The target was FlgN from Candidatus Kryptonia, possibly a single domain of the protein. Its site was a helical surface rich in acidic residues, with an exposed patch of leucine and isoleucine side chains.

Target sequence: MESAKAKELLLEFKDKLKLFKSIAKEKQTAIIEFDHDRLEDIIGQEELLLEEISELEKKFISDFGRNNLKTLIEDNVELKMLRTDLEREIEEIKKLSAENKYLISHSLVFVRKLIELYGGENKINVKV

Starting nanobody (VHH) sequence: QVQLQESGGGLVQAGGSLRLSCAASEHSIRSLTLGWFRQAPGKEREFVAAIGAHRLRTYYADSVKGRFTISRDNAKRTQYLQMSSLKPEDTAVYYCAAGVGAGRYDPEELYDYWGQGTQVTVSS

Predicted structure:
């Protein structure tokens, strides 16, 4: 009964992490395509999903406590498999997030470099 | 797990109106883009309308623009498709869907959750 309730919550975590991974992939495409409207929508959706994940984490800690949950998982093969699945999803999300951060950073550096080159030309106008 | 159920389909004469509803069970849909697709006999399933999670932007297939209106009620975990000025060409099974869908709403692969479909028949 307690392990069945923990399983339901872990499956909900897994479902939300899979959705977040899908959002991160769509975000990557929007960054690459320079699709600002799509990126704005994706960021908003991402924020709403992060709120849901946070609420779920709070419920998990409230229902089980951190130490009891650890013991439950260690004693149950099915729950250990779910934890491993969650860890895999989180690692994939971290990789996508790092890739997206790099792509955004690289784009900003590239645009800044172009602005500096043409900014020198524009500063010629200001000096004139 | 989100389960979607359509209702409100039926038989209606050309020029008439119907309102489709799609209820989600057990989970919040506020972070999800919500959409409608339809499949006429012998045709591929096609995009009809979508409403985003953020800023509630709406998108419509050209064939229904101006005639159909999509809306959502997150508190009721429900989305709606108001169909007006119906034509025989609108005859199809209508599916509700939910998923990522931000900024690009028409690809089916962006929707993770699907309803079973509801029949809409528009007679001449």
């Amino acid at each position: 009964m307690e392990s069945a309730k923990a399983k339901e919550l872990l499956l909900e975590f897994k479902d939300k992490l899979k959705l977040f991974k899908s959002i991160a992939k769509e975000k990557q495409t929007a960054i690459i395509e320079f699709d600002h409207d799509r990126l704005e929508d994706i960021i908003g959706q991402e924020e709403l999903l992060l709120e849901e994940i946070s609420e779920l984490e709070k419920k998990f800690i409230s229902d089980f406590g951190r130490n009891n949950l650890k013991t439950l998982i260690e004693d149950n093969v099915e729950l250990k498999m779910l934890r491993t699945d969650l860890e895999r999803e989180i690692e994939e999300i971290k990789k996508l997030s790092a890739e997206n951060k790099y792509l955004i950073s690289h784009s900003l550096v590239f645009v800044r470099k172009l602005i500096e080159l043409y900014g020198g030309e524009n500063k010629i106008n200001v000096k004139v | 797990q989100v389960q979607l159920q359509e209702s409100g389909g039926g038989l209606v004469q050309a020029g008439g109106s119907l309102r489709l509803s799609c209820a989600a069970s057990e989970h919040s849909i506020r972070s999800l883009t919500l959409g409608w697709f339809r499949q006429a006999p012998g045709k591929e399933r096609e995009f009809v309308a979508a409403i985003g999670a953020h800023r509630l932007r709406t998108y419509y297939a050209d064939s229904v623009k101006g005639r159909f209106t999509i809306s959502r009620d997150n508190a009721k975990r429900t989305q709606y498709l108001q169909m007006s000025s119906l034509k025989p060409e609108d005859t199809a099974v209508y599916y509700c869907a939910a998923g990522v869908g931000a900024g690009r709403y028409d690809p089916e692969e962006l929707y993770d959750y699907w309803g079973q479909g509801t029949q809409v028949t528009v007679s001449s």

Residues were numbered sequentially along each chain, not by an antibody scheme. All structures and changes in binding were computed predictions rather than measurements.

## Round 1

The substitutions p.Ala53Leu/p.Arg57Lys/p.Gly103Ser altered two small binder residues that grazed the target and an arginine paired with target Asp41. Together they were predicted to be severely damaging. No reliable complex emerged, leaving the cause unresolved, and the starting sequence remained the working design.

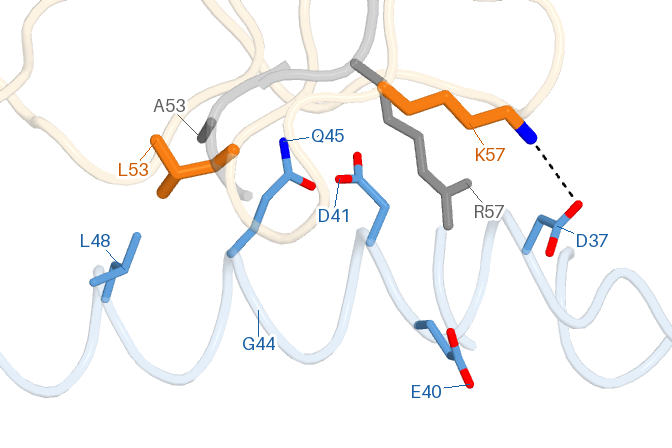
Close-up of p.Ala53Leu/p.Arg57Lys (old side chains gray, new ones orange) with target Asp41, Gln45 and Leu48 (blue). The close-ups each come from a single predicted structure, whose polar contacts are dashed; some don't hold up in repeat predictions, and the text doesn't count them.

## Round 2

In CDR1, p.Ile29Leu replaced a residue with no persistent target contact. It was predicted to be beneficial and was carried forward. Leu29 also stayed clear of the target, but binder Arg55, Ala102 and Asp112 gained contacts with target Asp37, Glu26 and Leu19, respectively, while Val100 left target Glu26. The altered branching may have adjusted how the loops sat.

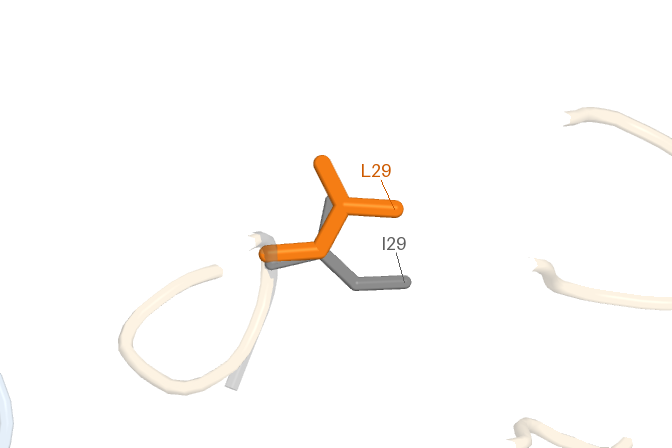
The p.Ile29Leu site, with no target residue near enough to draw.

## Round 3

CDR3 Leu110 rested against target Glu26 before p.Leu110Arg. The substitution was predicted to be neutral and was not kept. Arg110 formed a salt bridge with that glutamate while binder Arg104 lost its own, suggesting that one ion pair merely replaced another.

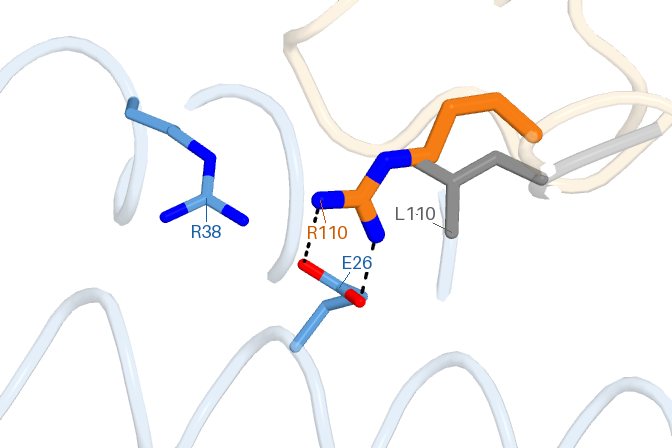
View of p.Leu110Arg with target Glu26 and Arg38.

## Round 4

Before p.Ser31Met/p.Ala102Tyr/p.Tyr113Leu, CDR1 Ser31 hydrogen-bonded to target Gln45 and Glu52 and lay against Leu48 and Leu49. In CDR3, Ala102 touched target Glu26, Arg38 and Ile42, and Tyr113 covered target Leu19. The variant ranked lower. Tyr102 reached target Ser22 and Ile23, but Met31 lost the Glu52 bonds and Leu113 disengaged, losses that may have outweighed the new packing.

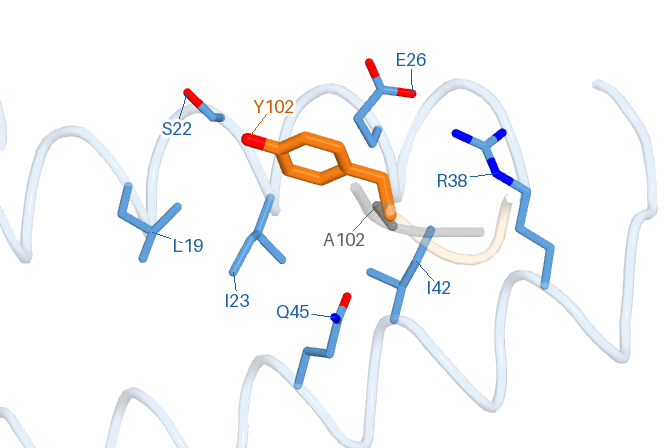
View of p.Ala102Tyr with target Ser22, Ile23, Glu26 and Arg38.

## Round 5

The set p.Ser28Ile/p.Thr33Tyr/p.Tyr113Arg changed residues that, respectively, hydrogen-bonded to target Glu52, brushed Gln45 and leaned on Leu19. It was predicted to diminish binding sharply. Tyr33 packed against target Gln45 and Arg113 paired with Asp15, but Ile28 made no lasting contact. Giving up the serine hydroxyl and the aromatic cover on Leu19 may both have mattered.

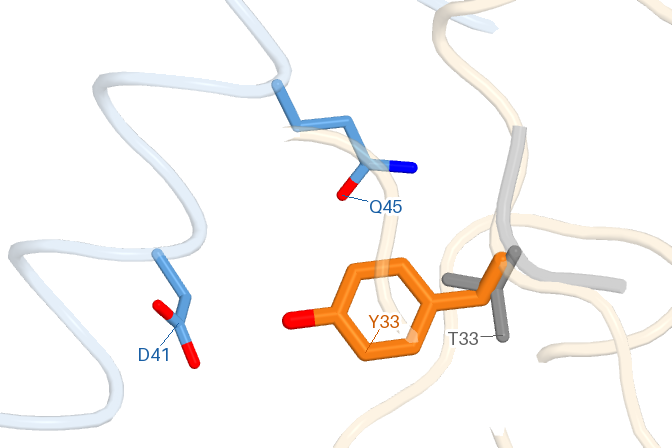
View of p.Thr33Tyr with target Asp41 and Gln45.

## Round 6

With p.Ser28Arg/p.Ser31Lys/p.Arg55Gly, the changes fell on both serines bonded to target Glu52 and on a CDR2 arginine bridging target Asp37 and Asp41. This design was far inferior by the score and could not be placed reliably. Glycine cannot form those salt bridges, and the long CDR1 side chains may have fitted poorly.

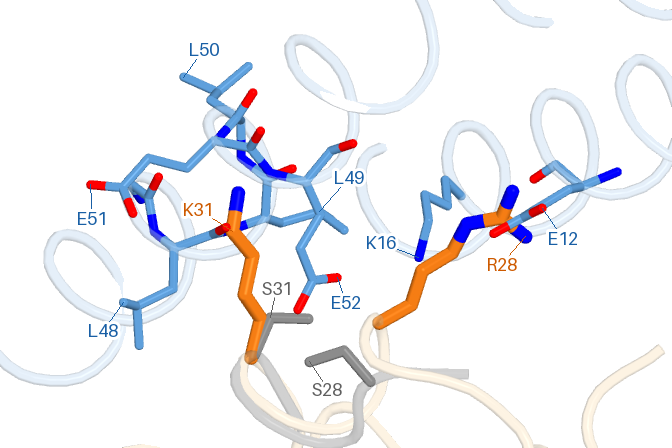
Overlay of p.Ser28Arg/p.Ser31Lys on the earlier pose, with target Leu48, Leu49 and Glu52.

## Round 7

The binder leucine lying on target Glu26 was exchanged through p.Leu110Glu. The change was predicted to be strongly deleterious, and the binding mode became uncertain. Since arginine had been tolerated here, repulsion between carboxylates was a likelier cause than loss of the leucine.

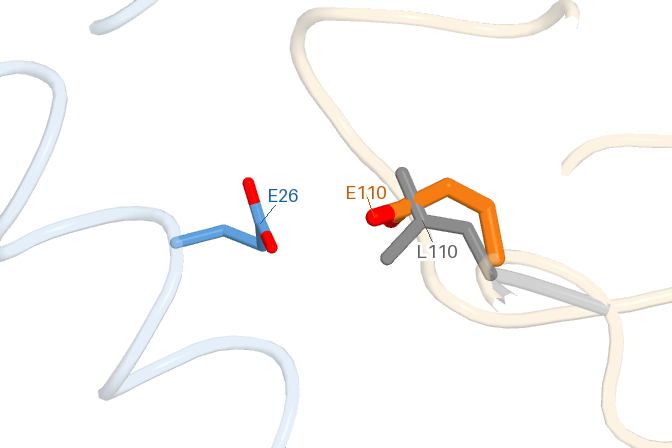
Overlay of p.Leu110Glu on the earlier pose, with target Glu26.

## Round 8

In CDR2, p.His54Tyr replaced a ring that sat over target Gly44. It was predicted to boost binding and joined the working design. Tyr54 kept the same partner, so no new contact explained the gain. Glycine leaves a helix surface open, and the larger ring may have covered it more fully.

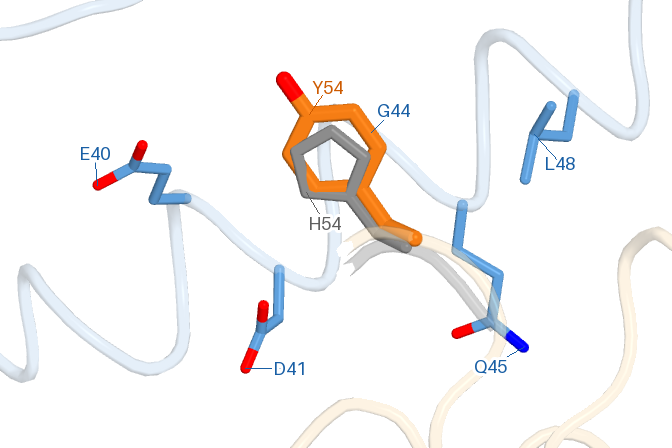
View of p.His54Tyr with target Asp41, Gly44 and Gln45.

## Round 9

Next, p.Tyr54Asn/p.Tyr59Glu/p.Gly103Ala altered that ring and two binder residues at the fringes of target Asp41 and Arg38. The design ranked much lower and yielded no dependable pose. Removing the ring and adding a negative charge near Asp41 were both plausible causes.

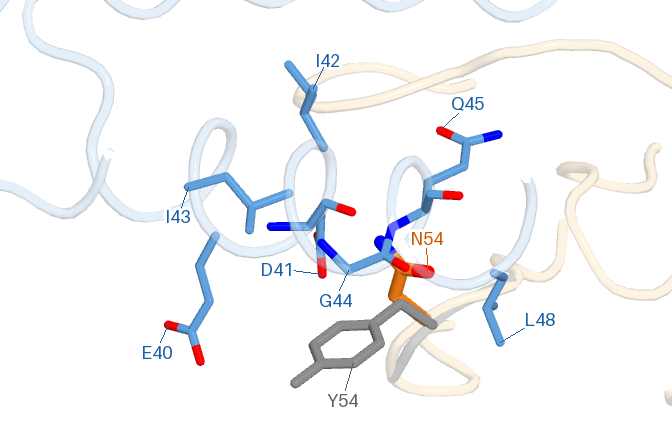
Overlay of p.Tyr54Asn on the earlier pose, with target Gly44 and its neighbours.

## Round 10

The combination p.Ser31Asn/p.Leu32Tyr/p.Asp112Val involved the serine bonded to target Gln45 and Glu52, a leucine packed against target Leu19, and an aspartate that skimmed Leu19. It was predicted to be highly damaging. No trustworthy complex was obtained, so crowding by the larger CDR1 residues remained a conjecture.

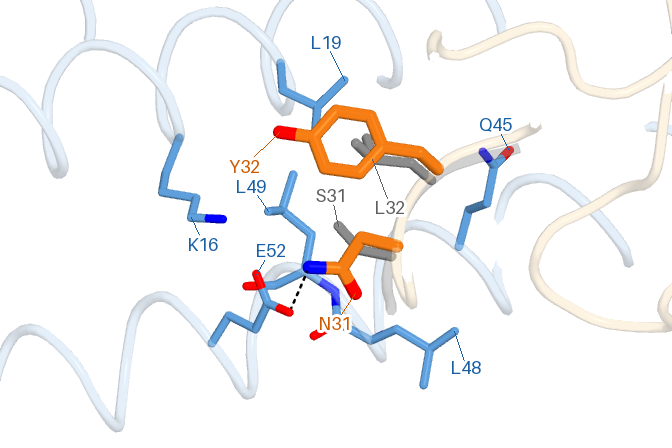
View of p.Ser31Asn/p.Leu32Tyr with target Leu19, Gln45 and Glu52.

## Round 11

CDR1 Arg30 formed a salt bridge with target Glu51 before p.Arg30Asn. The substitution was predicted to be tolerated, without gain, and was not adopted. Asn30 only grazed target Leu48 and Glu52, implying that the bridge contributed little, as is common for exposed ion pairs.

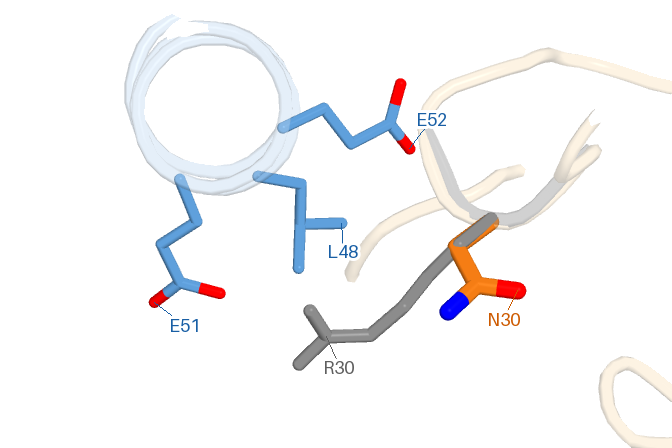
View of p.Arg30Asn with target Leu48, Glu51 and Glu52.

## Round 12

In p.His27Thr/p.Arg55Asn/p.Tyr59Arg, the original histidine touched target Glu12, the arginine engaged target Asp37, Glu40 and Asp41, and the tyrosine brushed Asp41. The result ranked far lower. None of the replacements held a steady contact, and binder Ser31 lost its contacts with target Gln45 and Leu48. Loss of the arginine's charge at the acidic cluster probably contributed.

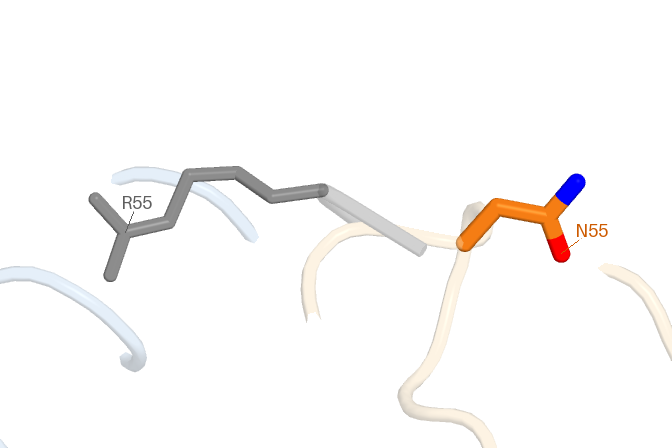
View of p.Arg55Asn with the old binder laid onto the new pose and no target residue close enough to draw.

## Round 13

On its own, p.Ser31Tyr replaced the serine set among target Gln45, Leu48, Leu49 and Glu52. The predicted effect was neutral, and serine was retained. Tyr31 kept the backbone bond to Gln45 and the leucine contacts, adding packing on target Leu19 and a hydrogen bond to Lys16. These apparently offset the lost hydrogen bonds to Glu52.

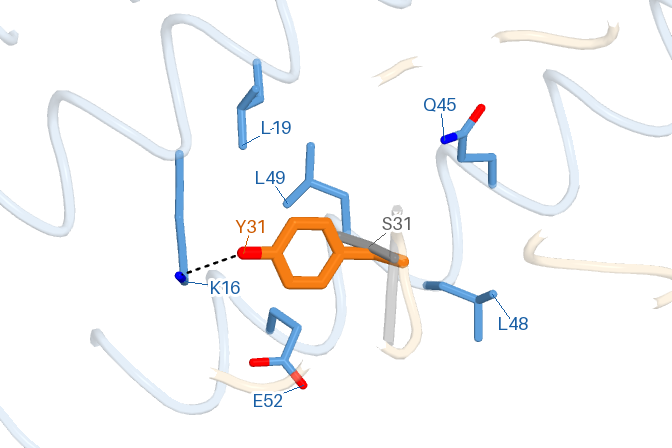
View of p.Ser31Tyr with target Lys16, Leu19, Leu48 and Glu52.

## Round 14

Within CDR3, p.Val100Arg/p.Arg104Lys/p.Leu110His changed a valine on target Ser22 and Ile23, an arginine between target Glu26 and Arg38, and the leucine on that glutamate. The variant was inferior by the score. Arg100 paired with target Glu26 but left Ile23, Lys104 lacked the former salt bridge, and His110 made only marginal contact. Reduced nonpolar packing was a possible explanation.

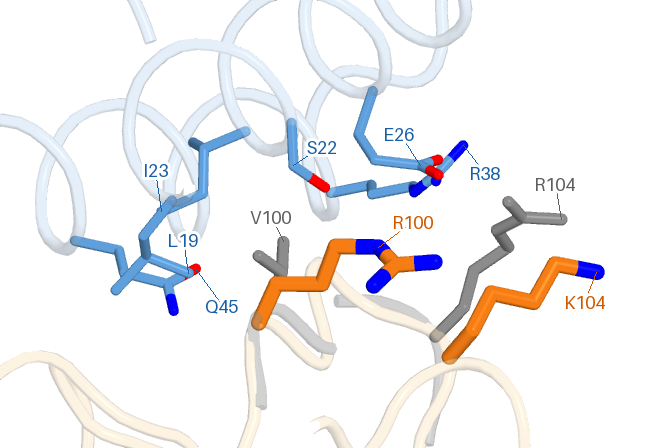
View of p.Val100Arg/p.Arg104Lys with target Ser22, Ile23, Glu26 and Arg38.

## Round 15

The substitutions p.Arg55Tyr/p.Arg57Ile/p.Tyr113Trp replaced both CDR2 arginines at the acidic cluster around target Asp37, plus the tyrosine on target Leu19. They were predicted to diminish binding greatly, and no credible pose was found. Lost charge complementarity was a likely reason, although the bulkier tryptophan could also have contributed.

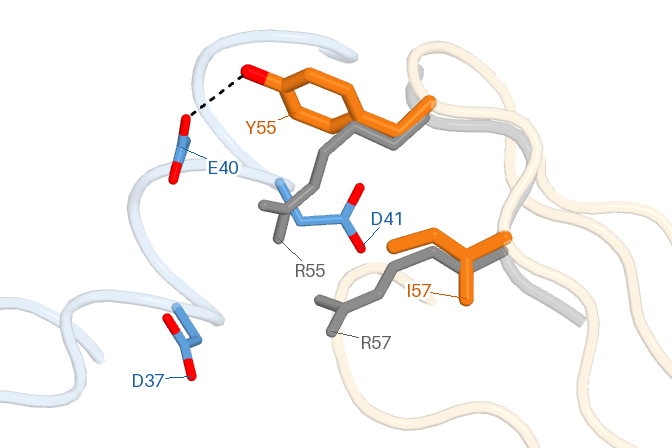
View of p.Arg55Tyr/p.Arg57Ile with target Asp37, Glu40 and Asp41.

## Round 16

A methyl group was added by p.Gly101Ala at a CDR3 position lacking stable target contact. The design ranked about level and was set aside. Ala101 brushed target Gln45, whose hydrogen bond to the binder backbone moved from Val100 to Gly99, suggesting that the loop absorbed the change by rearranging.

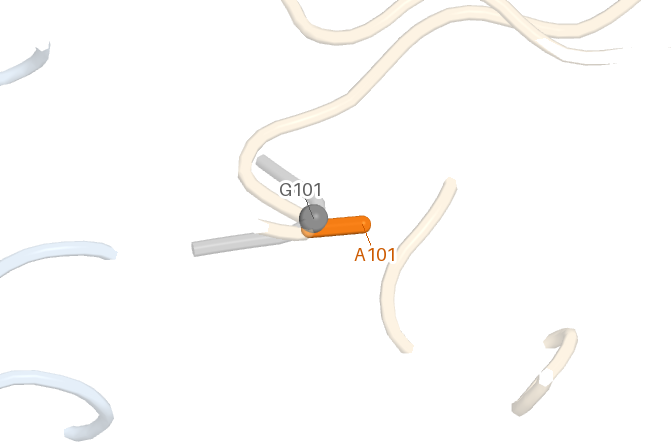
The p.Gly101Ala site, with no target residue within drawing range.

## Round 17

Before p.Leu56Gly/p.Ala102Val/p.Asp112His, CDR2 Leu56 had no regular target partner, Ala102 touched target Glu26, Arg38 and Ile42, and Asp112 scarcely reached target Leu19. The set was predicted to be advantageous and entered the working design. Val102 packed against target Arg38 and Asp41, while His112 lay on Leu19 and hydrogen-bonded to Ser22. Better packing and one less negative charge facing an acidic target may have helped, but no substitution was tested alone.

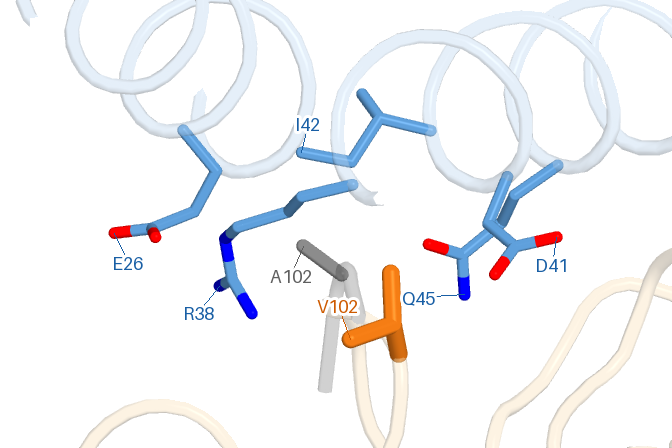
View of p.Ala102Val with target Arg38, Asp41 and Ile42.

## Round 18

Binder Ser31 still bonded to target Gln45 and Glu52 beside Leu48 and Leu49 when p.Ser31Arg was made. The substitution was predicted to be severely deleterious, with no well-defined complex. Size alone was an unlikely cause, given the tolerance of tyrosine. More plausibly, a charged group was ill suited to the leucine patch despite the nearby glutamates.

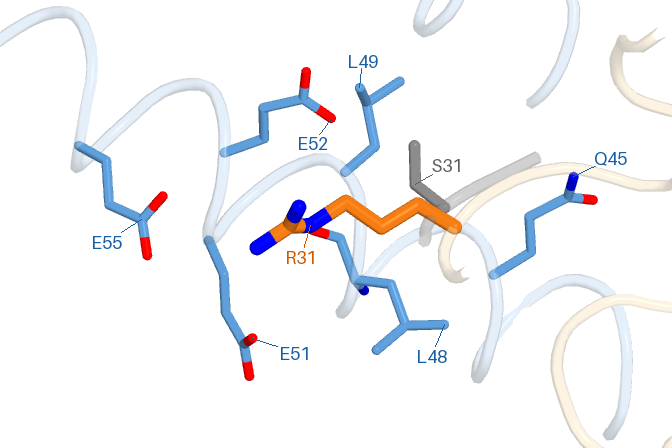
View of p.Ser31Arg with target Gln45, Leu48, Leu49 and Glu52.

## The resulting design

The best design came from round 17, carried p.Ile29Leu/p.His54Tyr/p.Leu56Gly/p.Ala102Val/p.Asp112His, and ranked far higher than the start, with a confidently predicted interface.

Final sequence: QVQLQESGGGLVQAGGSLRLSCAASEHSLRSLTLGWFRQAPGKEREFVAAIGAYRGRTYYADSVKGRFTISRDNAKRTQYLQMSSLKPEDTAVYYCAAGVGVGRYDPEELYHYWGQGTQVTVSS

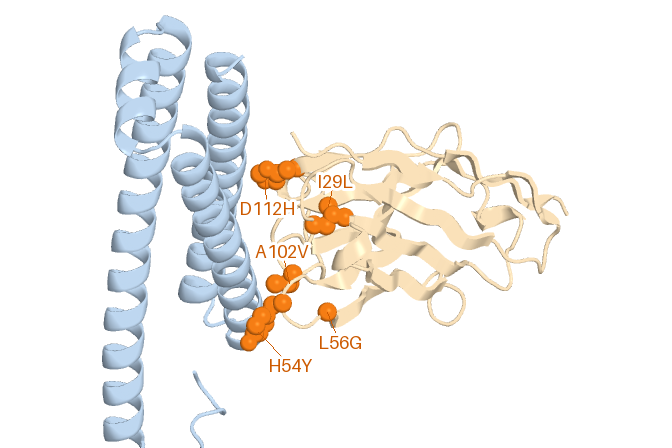
The final complex, with the target pale blue, the binder pale orange and side chains differing from the start as orange spheres.

The predictions favored a binder that met the target's Asp37, Glu40 and Asp41 with arginines at 55 and 57 and covered target Gly44 with tyrosine at 54. In CDR1, serines at 28 and 31 supplied hydrogen bonds to target Glu52, and leucine was preferred to isoleucine at 29. Nonpolar or aromatic side chains at binder positions 32, 100, 112 and 113 covered the target's Leu19, Ser22 and Ile23, while Val102 packed nearby and the CDR3 backbone bonded to target Gln45. Many of these preferences rested on modelled contacts and combined substitutions, so individual contributions remained uncertain.

The clearest things to avoid were glutamate at binder position 110 and arginine at 31, and every combination that removed Arg55 also ranked far lower. Salt bridges were not rewarded everywhere, since adding one at 110 or removing one at 30 changed little. Overall, the predictions favored positive charge at the target's acidic cluster and uncharged, well-fitting side chains over its leucines.